Interface mutations in an antibody Fv designed against NdmD

Target, the FAD-binding FR-type domain of the Pseudomonas putida oxidoreductase NdmD: PTHYICEVVTRTQETGDINSYWLKPIGYPLPAFSPGMHISITTPEGSIRQYSLVNGPDERESFIIGVKKEIQSRGGSRSMHEDVKVGTQLKVTLPRNGFPLV

Starting Fv: VH: EVQLVQSGAEVKKPGASVKVSCKASGYNINLFSVHWVRQAPGQGLEWIGGIFPVFDKAYYRRKFQGRVTMTADTSTSTVYMELSSLRSEDTAVYYCARRRFSRGDTSAALAYWGQGTLVTVSS VL: DVQVTQSPSSLSASVGDRVTITCRSSQSLLNSDGDNQLSWYLHKPGKAPQLLIYDASTRASGVPDRFSGSGSGTDFTLTISSLQPEDFATYYCLQTVHEPRTFGQGTKVEIK

The two are predicted to dock like this:
């Protein structure tokens, strides 16, 4: 599948206004992806935001992202910081893989 | 096993700059922030700032803003702290430290520490 | 900046004594998950600081059970139930929910 419901299994304030999130797909193993690939998340505010995966080759159980909270309220990324806790479920969508321009 | 190995001691004159390295091994440097802490002689521990290496993005304590730069080189798994316009009160041992990790955990406590780098600023 | 104040600044104690150190923050240290972002460290001259307690009360791996932490919000306590010779050191609390992150000023535990 290209869309998943994921549970937040850990979150931590890294620096300043950046949190890290580890998102485990419910009912599915983590799909294959390329280093530096983006995922789309429907935020608690309802907007869709893209975040780069920080995973290396050995991080195969969760999607791992960093989310910067913007200084002024903008909804999406702010709601990730304010409304997402350990145990929160989020809709995650992958870009289509395997359709390169040959 | 997580290890943080810092560059060696430095002696500098007032007005110079110093760049301290912190080479990480045993984990993916992109996953966790690294923080710099110093202790001047007879003083307590002081947080300088932190960097999240994958974003190459740092946040600094205000008193160091404008004099400190933290950077990361993910290809060599190394974090750097450069402090410019050195003063005698910058004489200190400088530590890099990485936060702890465990699943289900929100803690930002500093679990892994480099061995420290003595920077001496003498006039 | 969040002020973090330790008490006492120093103390003298004998091996076997119970030692209590407090840390008071000018603001709550609870994060949005309800976890206290307060940690305790031991620091000896010539050595890197060592994490003892995180989340106010959880012992770090390998830390002896004579060390315990308690408290929530703004008031926190580190207790050493029976002081050992290796425990003579300076102890620091660190808050990590507000930036800049701030250490307490330290508590030096000296042999009596």
């Amino acid at each position: 599948p290209t869309h998943y419901i994921c549970e937040v299994v850990t979150r931590t304030q890294e620096t300043g206004d950046i949190n890290s999130y580890w998102l485990k797909p419910i009912g599915y193993p983590l799909p294959a992806f390329s280093p530096g690939m983006h995922i789309s998340i429907t935020t608690p505010e309802g907007s869709i935001r893209q975040y780069s995966l920080v995973n290396g080759p050995d991080e195969r159980e969760s999607f791992i992202i960093g989310v910067k909270k913007e200084i002024q309220s903008r909804g999406g990324s702010r709601s990730m910081h304010e409304d997402v806790k350990v145990g929160t479920q989020l809709k995650v969508t992958l870009p289509r893989n395997g359709f390169p321009l040959v | 096993e997580v290890q943080l190995v810092q560059s060696g001691a430095e002696v500098k004159k007032p007005g110079a700059s110093v760049k301290v390295s912190c080479k990480a091994s045993g984990y993916n440097i992109n996953l966790f922030s690294v923080h710099w802490v110093r202790q001047a002689p007879g003083q307590g521990l002081e947080w300088i700032g932190g960097i999240f290496p994958v974003f190459d993005k740092a946040y600094y304590r205000r008193k160091f803003q404008g004099r400190v730069t933290m950077t990361a080189d993910t290809s060599t798994s190394t974090v750097y702290m450069e402090l410019s316009s050195l003063r005698s009160e910058d004489t200190a041992v400088y530590y890099c430290a990485r936060r702890r990790f465990s699943r289900g955990d929100t803690s930002a406590a500093l679990a892994y520490w480099g061995q420290g780098t003595l920077v001496t600023v003498s006039s | 900046d969040v002020q973090v104040t330790q008490s006492p600044s120093s103390l003298s104690a004998s091996v076997g004594d119970r030692v209590t150190i407090t840390c008071r923050s000018s603001q709550s240290l609870l994060n949005s998950d309800g976890d206290n972002q307060l940690s305790w460290y031991l620091h000896k001259p010539g050595k890197a600081p060592q994490l003892l307690i995180y989340d106010a009360s959880t012992r770090a791996s390998g830390v002896p059970d004579r060390f315990s932490g308690s408290g929530s919000g703004t008031d926190f306590t580190l207790t050493i139930s029976s002081l050992q010779p290796e425990d003579f050191a300076t102890y620091y609390c660190l808050q990590t929910v507000h930036e800049p992150r701030t250490f307490g000023q330290g508590t030096k535990v000296e042999i009596k």

The site centres on a target strand running from Val9 to Thr15, flanked by Ile18, Trp22, Ile64 and loops bearing Val54, Glu59 and Val86. Binder residues are marked HC (heavy chain) or LC (light chain), and unmarked residues are the target's. Numbering is sequential along each chain, not by an antibody scheme. All structures and binding changes come from computational modelling, not measurement.

1. The first mutant combines HC A58T, HC R103P and LC D33N. HC Ala58 has no steady contact, while HC Arg103 and LC Asp33 form salt bridges with Glu61 and Arg11, respectively. The mutant is expected, with some doubt, to be a weaker binder than the start. Both bridges disappear, which may explain the decline.

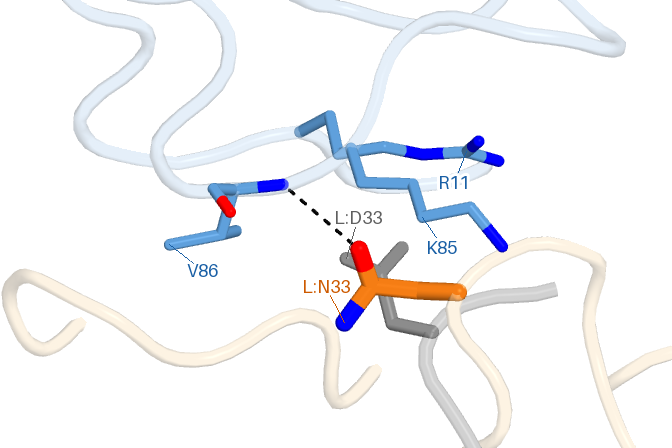
LC D33N with Arg11, Lys85 and Val86, showing the old side chain in gray, the new in orange and target residues in blue. Here and below, any dashes link polar atoms that lie close in one sampled model; the description keeps to bonds found in a majority of the models.

2. HC F55L and LC E99D shrink side chains resting on Ile18 and Gly66, and on Thr15 and Gly16, respectively. A weaker binder is expected. HC Leu55 keeps both partners, but LC Asp99 no longer reaches Thr15. Reduced surface coverage at either position could be responsible.

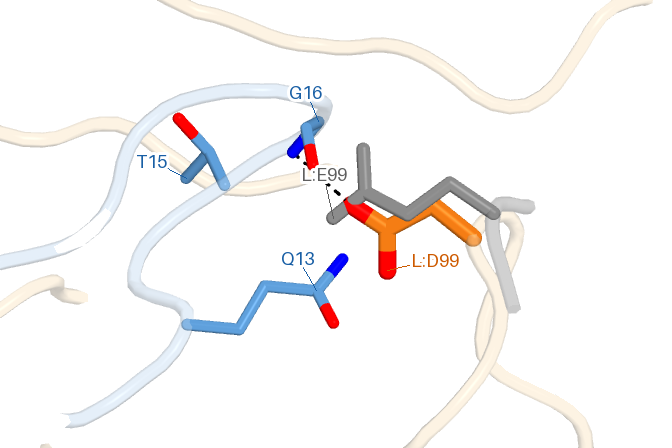
LC E99D with Gln13, Thr15 and Gly16.

3. HC R103P and LC D33N again replace the partners of Glu61 and Arg11, now alongside HC G104Y, at a glycine whose backbone hydrogen-bonds to Val9. This mutant is expected to be a stronger binder and becomes the best design so far. HC Tyr104 keeps that bond, covers Val9 and Val86, and hydrogen-bonds to Glu7. Comparison with mutant 1 suggests that burying the valines helps, although the absence of HC A58T also distinguishes the two.

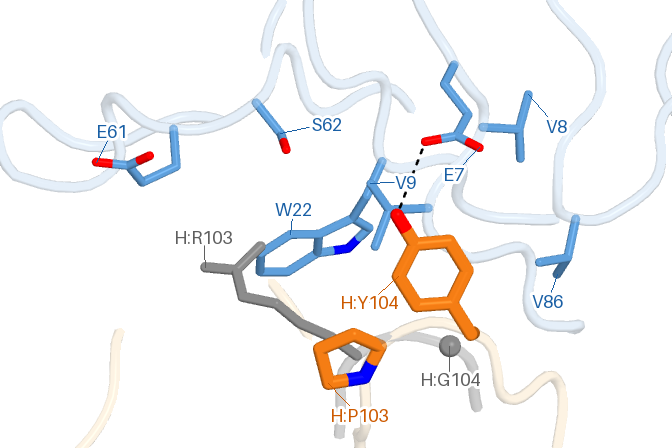
HC G104Y and R103P with Glu7, Val9, Glu61 and Val86.

4. LC V97N changes a valine that only grazes Gln13. Relative to mutant 3, the expectation is a weaker binder. The asparagine is equally peripheral and LC Glu99 loses its packing against Gly16, but the contacts offer no clear cause.

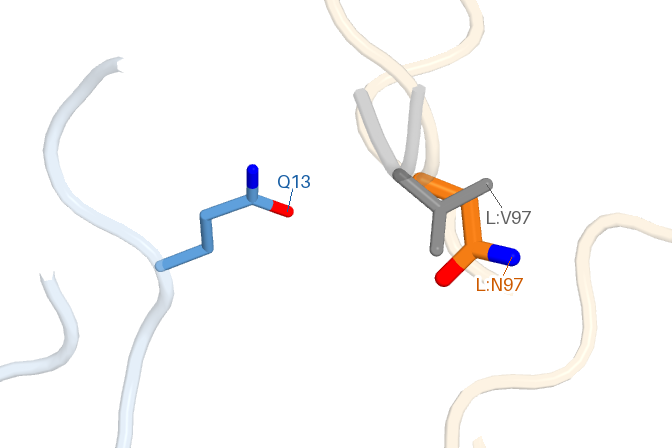
LC V97N with Gln13.

5. HC V54W enlarges a side chain lying against the target's Val54. The mutant is expected to be a much weaker binder, and it cannot be placed reliably on the target. Tryptophan's fused rings may be too broad for this spot.

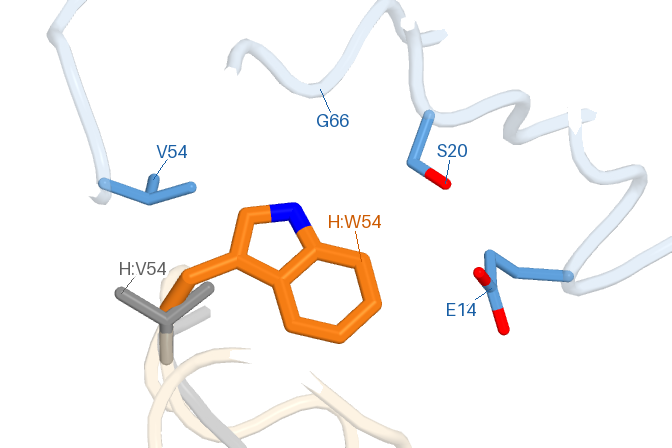
HC V54W with the target's Glu14, Ser20, Val54 and Gly66.

6. HC R99D replaces an arginine that pairs with Glu14, hydrogen-bonds to Ser20 and touches Thr12. A far weaker binder is expected, with no dependable binding geometry. Aspartate would presumably exchange attraction to Glu14 for repulsion.

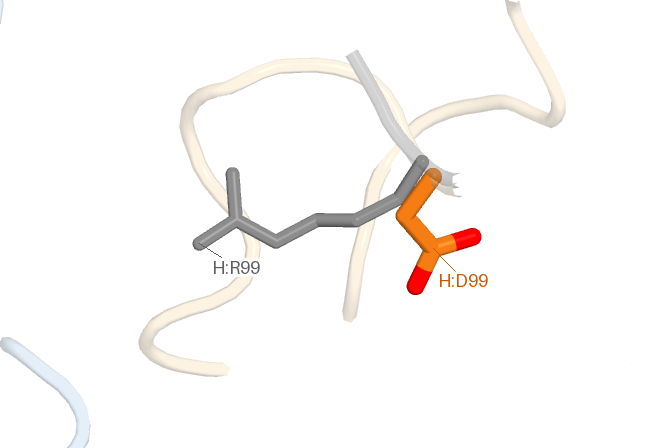
HC R99D, with the earlier binder laid onto the new pose and no target residue drawn.

7. HC Y104G removes the ring covering Val9 and Val86, while LC P100L changes a proline without steady target contact. Together they are expected to give a much weaker binder, whose placement is uncertain. Lost packing, a reshaped CDR-L3 or both could be the cause.

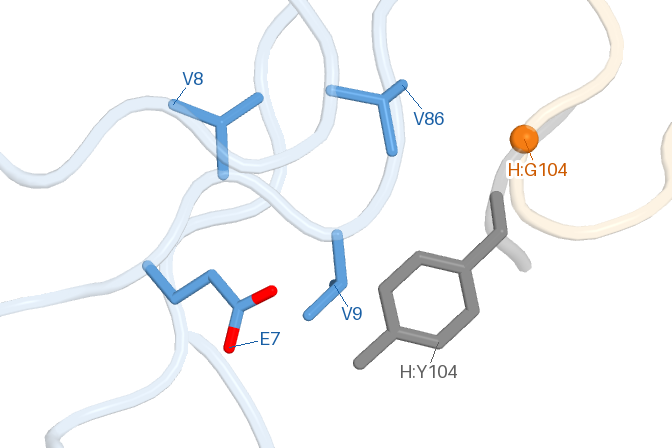
HC Y104G with Glu7, Val8, Val9 and Val86.

8. HC L31W alters a leucine against Trp22, Glu59 and Ile64, and HC F52S a ring against Glu14 and Ile18. The result is expected to be a far weaker binder. HC Trp31 keeps its neighbours and adds a hydrogen bond to Glu59, whereas HC Ser52 scarcely reaches the target. Lost aromatic packing is a plausible cause, though the tryptophan may also contribute.

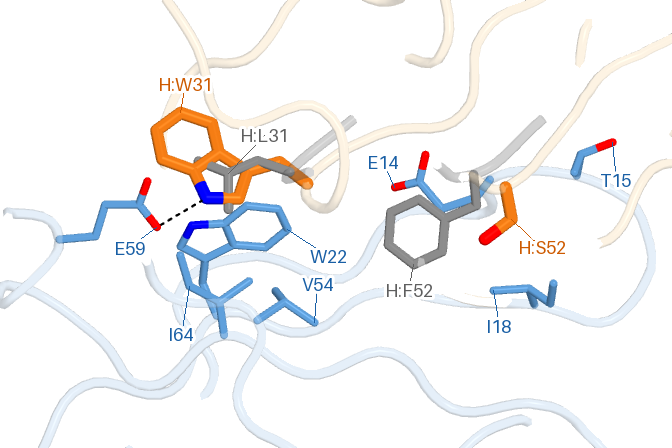
HC L31W and F52S with Glu14, Ile18, Trp22, Glu59 and Ile64.

9. LC V97D and E99Y change the valine near Gln13 and the glutamate bonded to the Gly16 backbone. This pair is expected to make a weaker binder. LC Tyr99 spreads from Gln13 to Gly16 and bonds to the Glu14 backbone, but HC Ser33, HC His35 and HC Gly50 lose bonds to that strand. The new contacts may come at the expense of better ones.

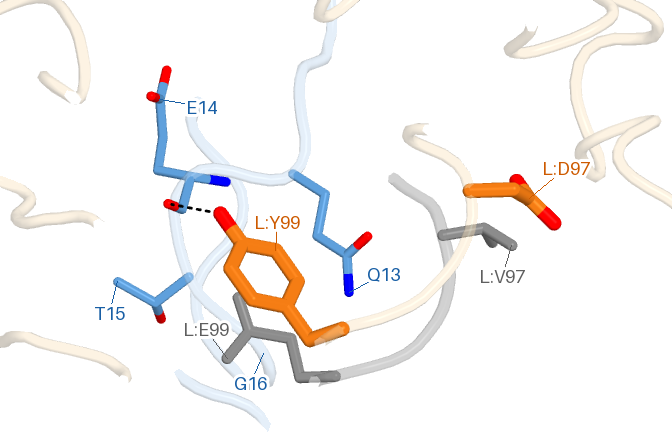
LC E99Y and V97D with Gln13, Glu14, Thr15 and Gly16.

10. HC D105S changes a residue whose backbone bonds to Thr10, and LC S32D one hydrogen-bonded to Arg11, His81 and Lys85. A stronger binder is expected, and both mutations join the best design so far. HC Ser105 retains the backbone bond, HC Ser102 gains one to Thr10, and LC Asp32 forms a salt bridge with Arg11. Either charge pairing or a better seated CDR-H3 could explain the gain.

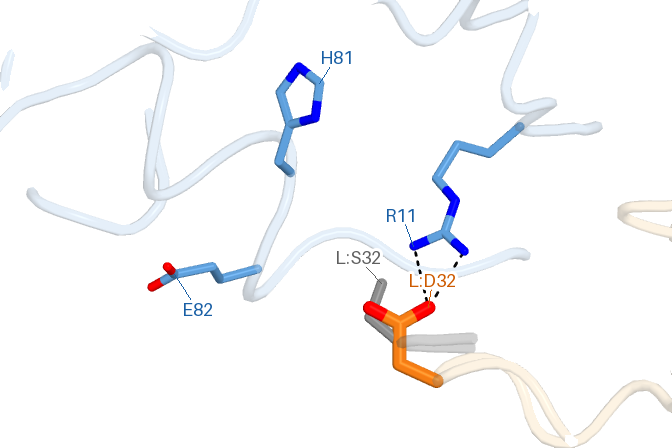
LC S32D with Arg11, His81 and Glu82.

11. HC F101H, LC D32S and LC R101W alter the respective partners of Trp22, Arg11 and the backbone of Gln13 and Glu14. Compared with mutant 10, this is expected to be a far weaker binder. HC His101 still meets Trp22, but the Arg11 bridge becomes a hydrogen bond and LC Trp101 merely brushes Gln13. These polar losses probably matter, in unknown proportions.

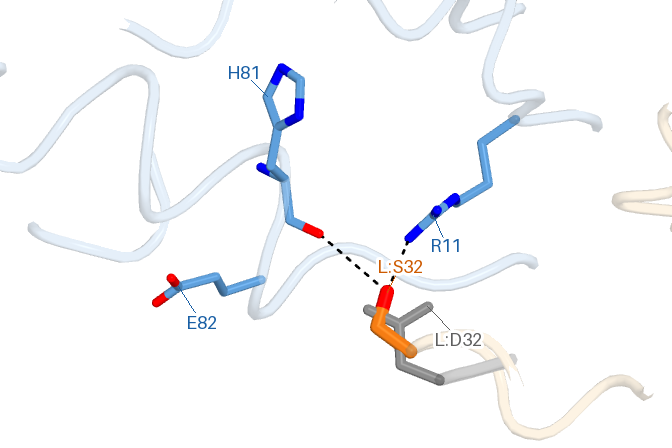
LC D32S with Arg11, His81 and Glu82.

12. HC Y104M and LC N33W change two residues touching Val86, while LC R101Y replaces the arginine holding the strand backbone. The expectation is a much weaker binder. No reliable complex emerges, so the contacts cannot show which mutation is responsible.

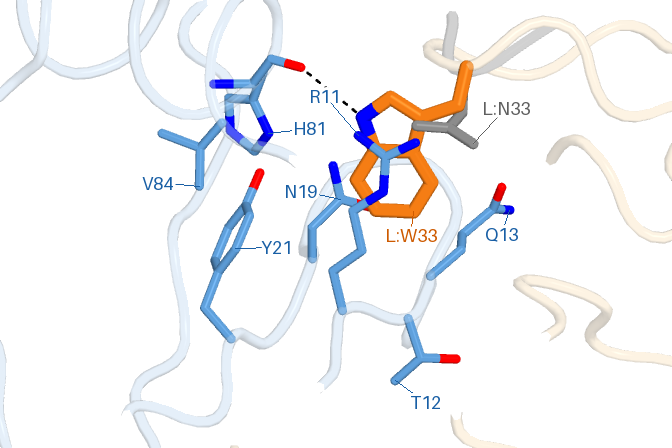
LC N33W, with the earlier binder laid onto the new pose, near Arg11, Gln13, Tyr21 and His81.

13. LC R101Q alone changes the arginine bonded to the Gln13 and Glu14 backbone. It is expected to yield a far weaker binder, with no well-defined pose. Glutamine can donate hydrogen bonds but probably lacks the reach and charge to hold these carbonyls.

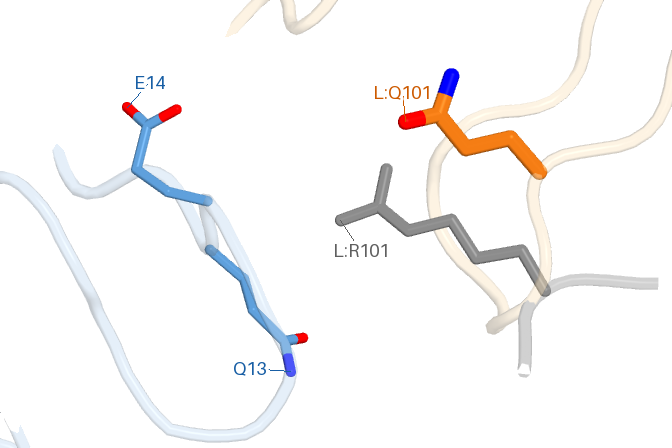
LC R101Q with Gln13 and Glu14.

14. HC R99N puts a short, neutral amide in place of the arginine contacting Thr12, Glu14 and Ser20. A much weaker binder is expected, and its position is unresolved. Taken with mutant 6, this suggests that losing the arginine is costly even without introducing repulsion.

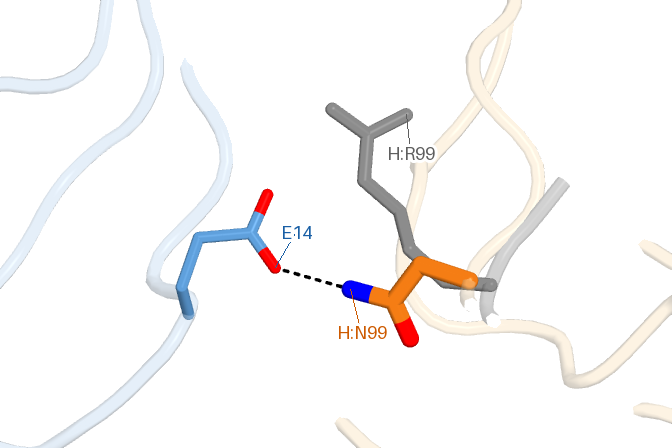
HC R99N, with the earlier binder laid onto the new pose, near Glu14.

15. LC V97N, at the valine skimming Gln13, is now made in mutant 10. The mutant is expected to be a comparable binder and is not carried forward. The asparagine again hardly meets Gln13. The contrast with mutant 4 suggests that its effect depends on the surrounding sequence.

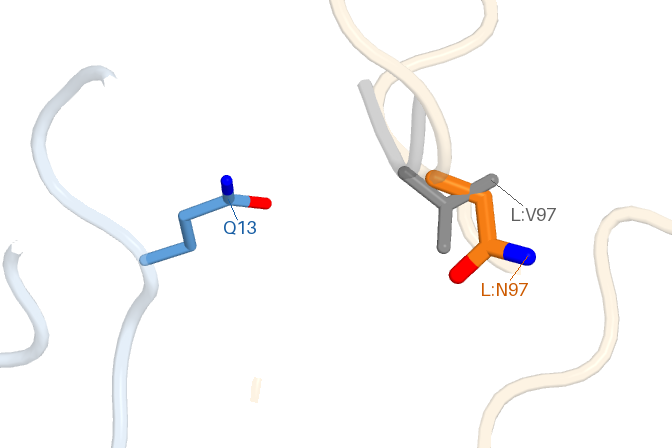
LC V97N with Gln13.

16. HC I51H and LC N31Y change residues that lightly touch Thr15 and Arg11, respectively, and HC F52N removes the ring against Glu14 and Ile18. This mutant is expected to be a far weaker binder and has no trustworthy pose. Like mutant 8, it hints that HC Phe52 matters without isolating it.

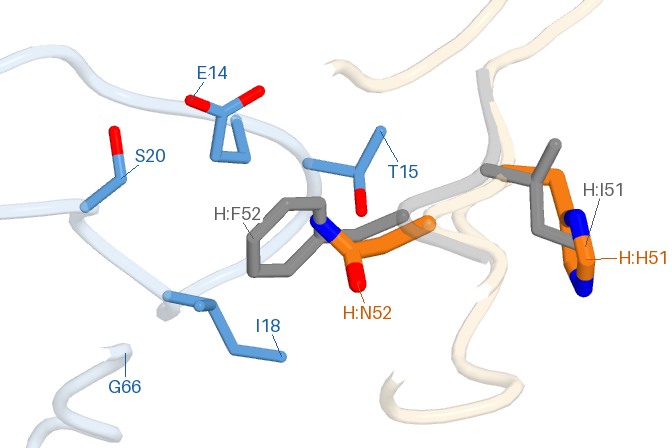
HC F52N and I51H with Glu14, Thr15 and Ile18.

17. HC V54Y replaces the valine resting on the target's Val54. The mutant is expected to be a slightly stronger binder and becomes the best design so far. HC Tyr54 keeps that contact and extends to Ser52, while HC Phe55 gains packing against Lys68. A single ring may fit where the broader tryptophan of mutant 5 does not, although their backgrounds differ.

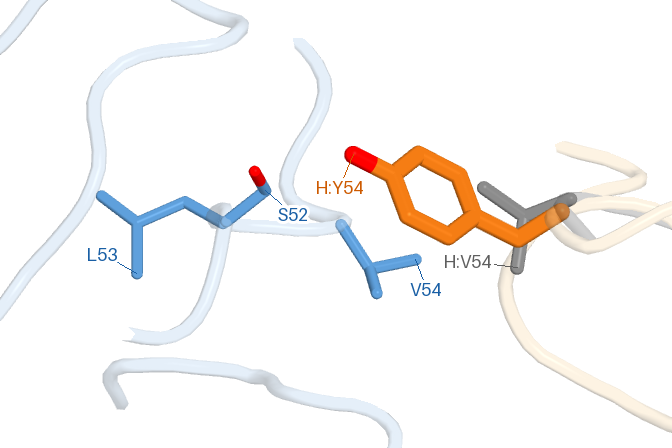
HC V54Y with the target's Ser52, Leu53 and Val54.

18. HC P103R, HC Y104G and LC N33D undo the mutations of mutant 3, at residues that respectively graze Val9 and Thr10, cover Val9, and contact Val86. An about equally strong binder is expected, so mutant 17 is retained. Salt bridges to Glu61 and Arg11 return, and HC Gly104 keeps the Val9 backbone bond. The restored charge pairs may offset the lost ring.

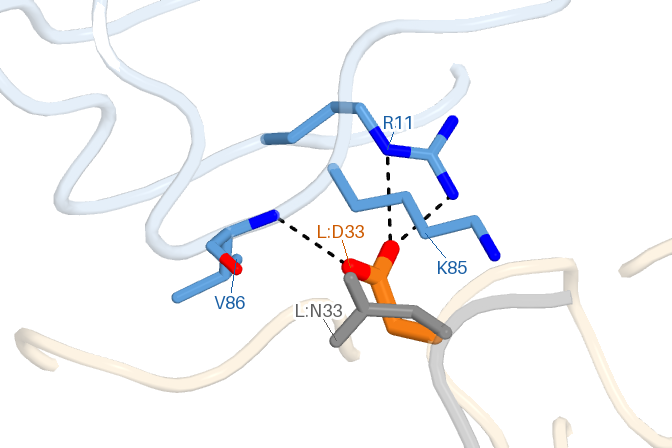
LC N33D with Arg11, Lys85 and Val86.

19. HC Y54V and Y104G remove the rings lying against Ser52 and Val54, and against Val9. A weaker binder than mutant 17 is expected. HC Val54 misses Ser52, and HC Gly104 retains only the backbone bond. The likely cost is lost packing, here without the restored salt bridges of mutant 18.

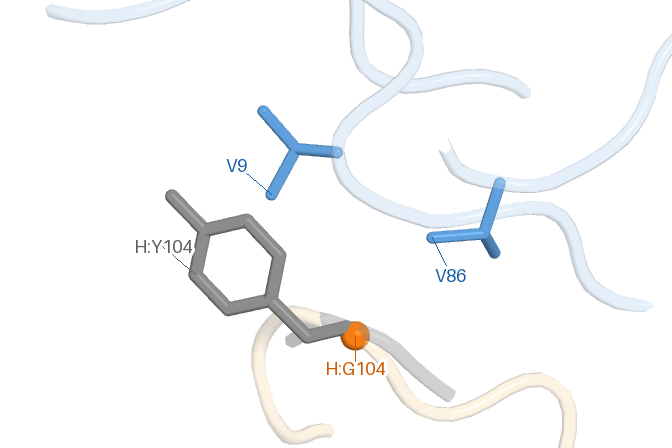
HC Y104G with Val9 and Val86.

The best design overall is mutant 17, carrying HC V54Y, R103P, G104Y and D105S with LC S32D and D33N. It is expected to be a far stronger binder than the start, and its interface is predicted with confidence.

Final Fv: VH: EVQLVQSGAEVKKPGASVKVSCKASGYNINLFSVHWVRQAPGQGLEWIGGIFPYFDKAYYRRKFQGRVTMTADTSTSTVYMELSSLRSEDTAVYYCARRRFSPYSTSAALAYWGQGTLVTVSS VL: DVQVTQSPSSLSASVGDRVTITCRSSQSLLNDNGDNQLSWYLHKPGKAPQLLIYDASTRASGVPDRFSGSGSGTDFTLTISSLQPEDFATYYCLQTVHEPRTFGQGTKVEIK

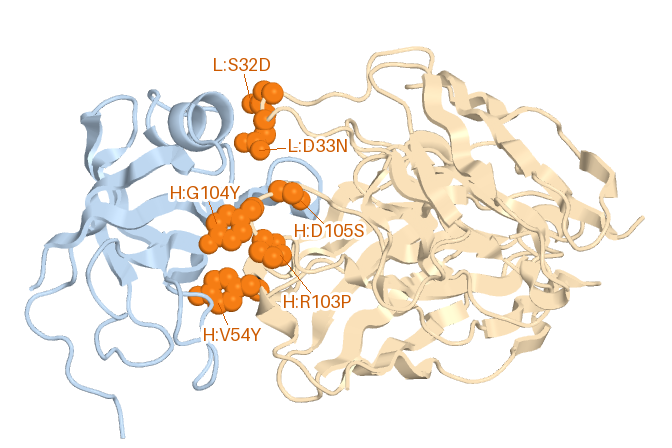
The final complex, with the target pale blue, the binder pale orange and side chains that differ from the start as orange spheres.

Above all, the predictions favor two long, positive side chains along the target's strand: HC Arg99, paired with Glu14, and LC Arg101, bonded to the Gln13 and Glu14 backbone. Combined mutations give less direct support for aromatic HC Phe52 and Phe55 over Ile18, LC Glu99 at Thr15 and Gly16, and an acidic LC Asp32 facing Arg11. HC Tyr54 offers a small predicted gain. HC Tyr104 suits Val9 when accompanied by HC Pro103 and LC Asn33, though the original salt-bridging trio does about as well in the final background.

The predictions disfavor replacing either central arginine, placing tryptophan at HC position 54, removing aromatic packing without compensation, and adding bulk that displaces hydrogen bonds to the strand.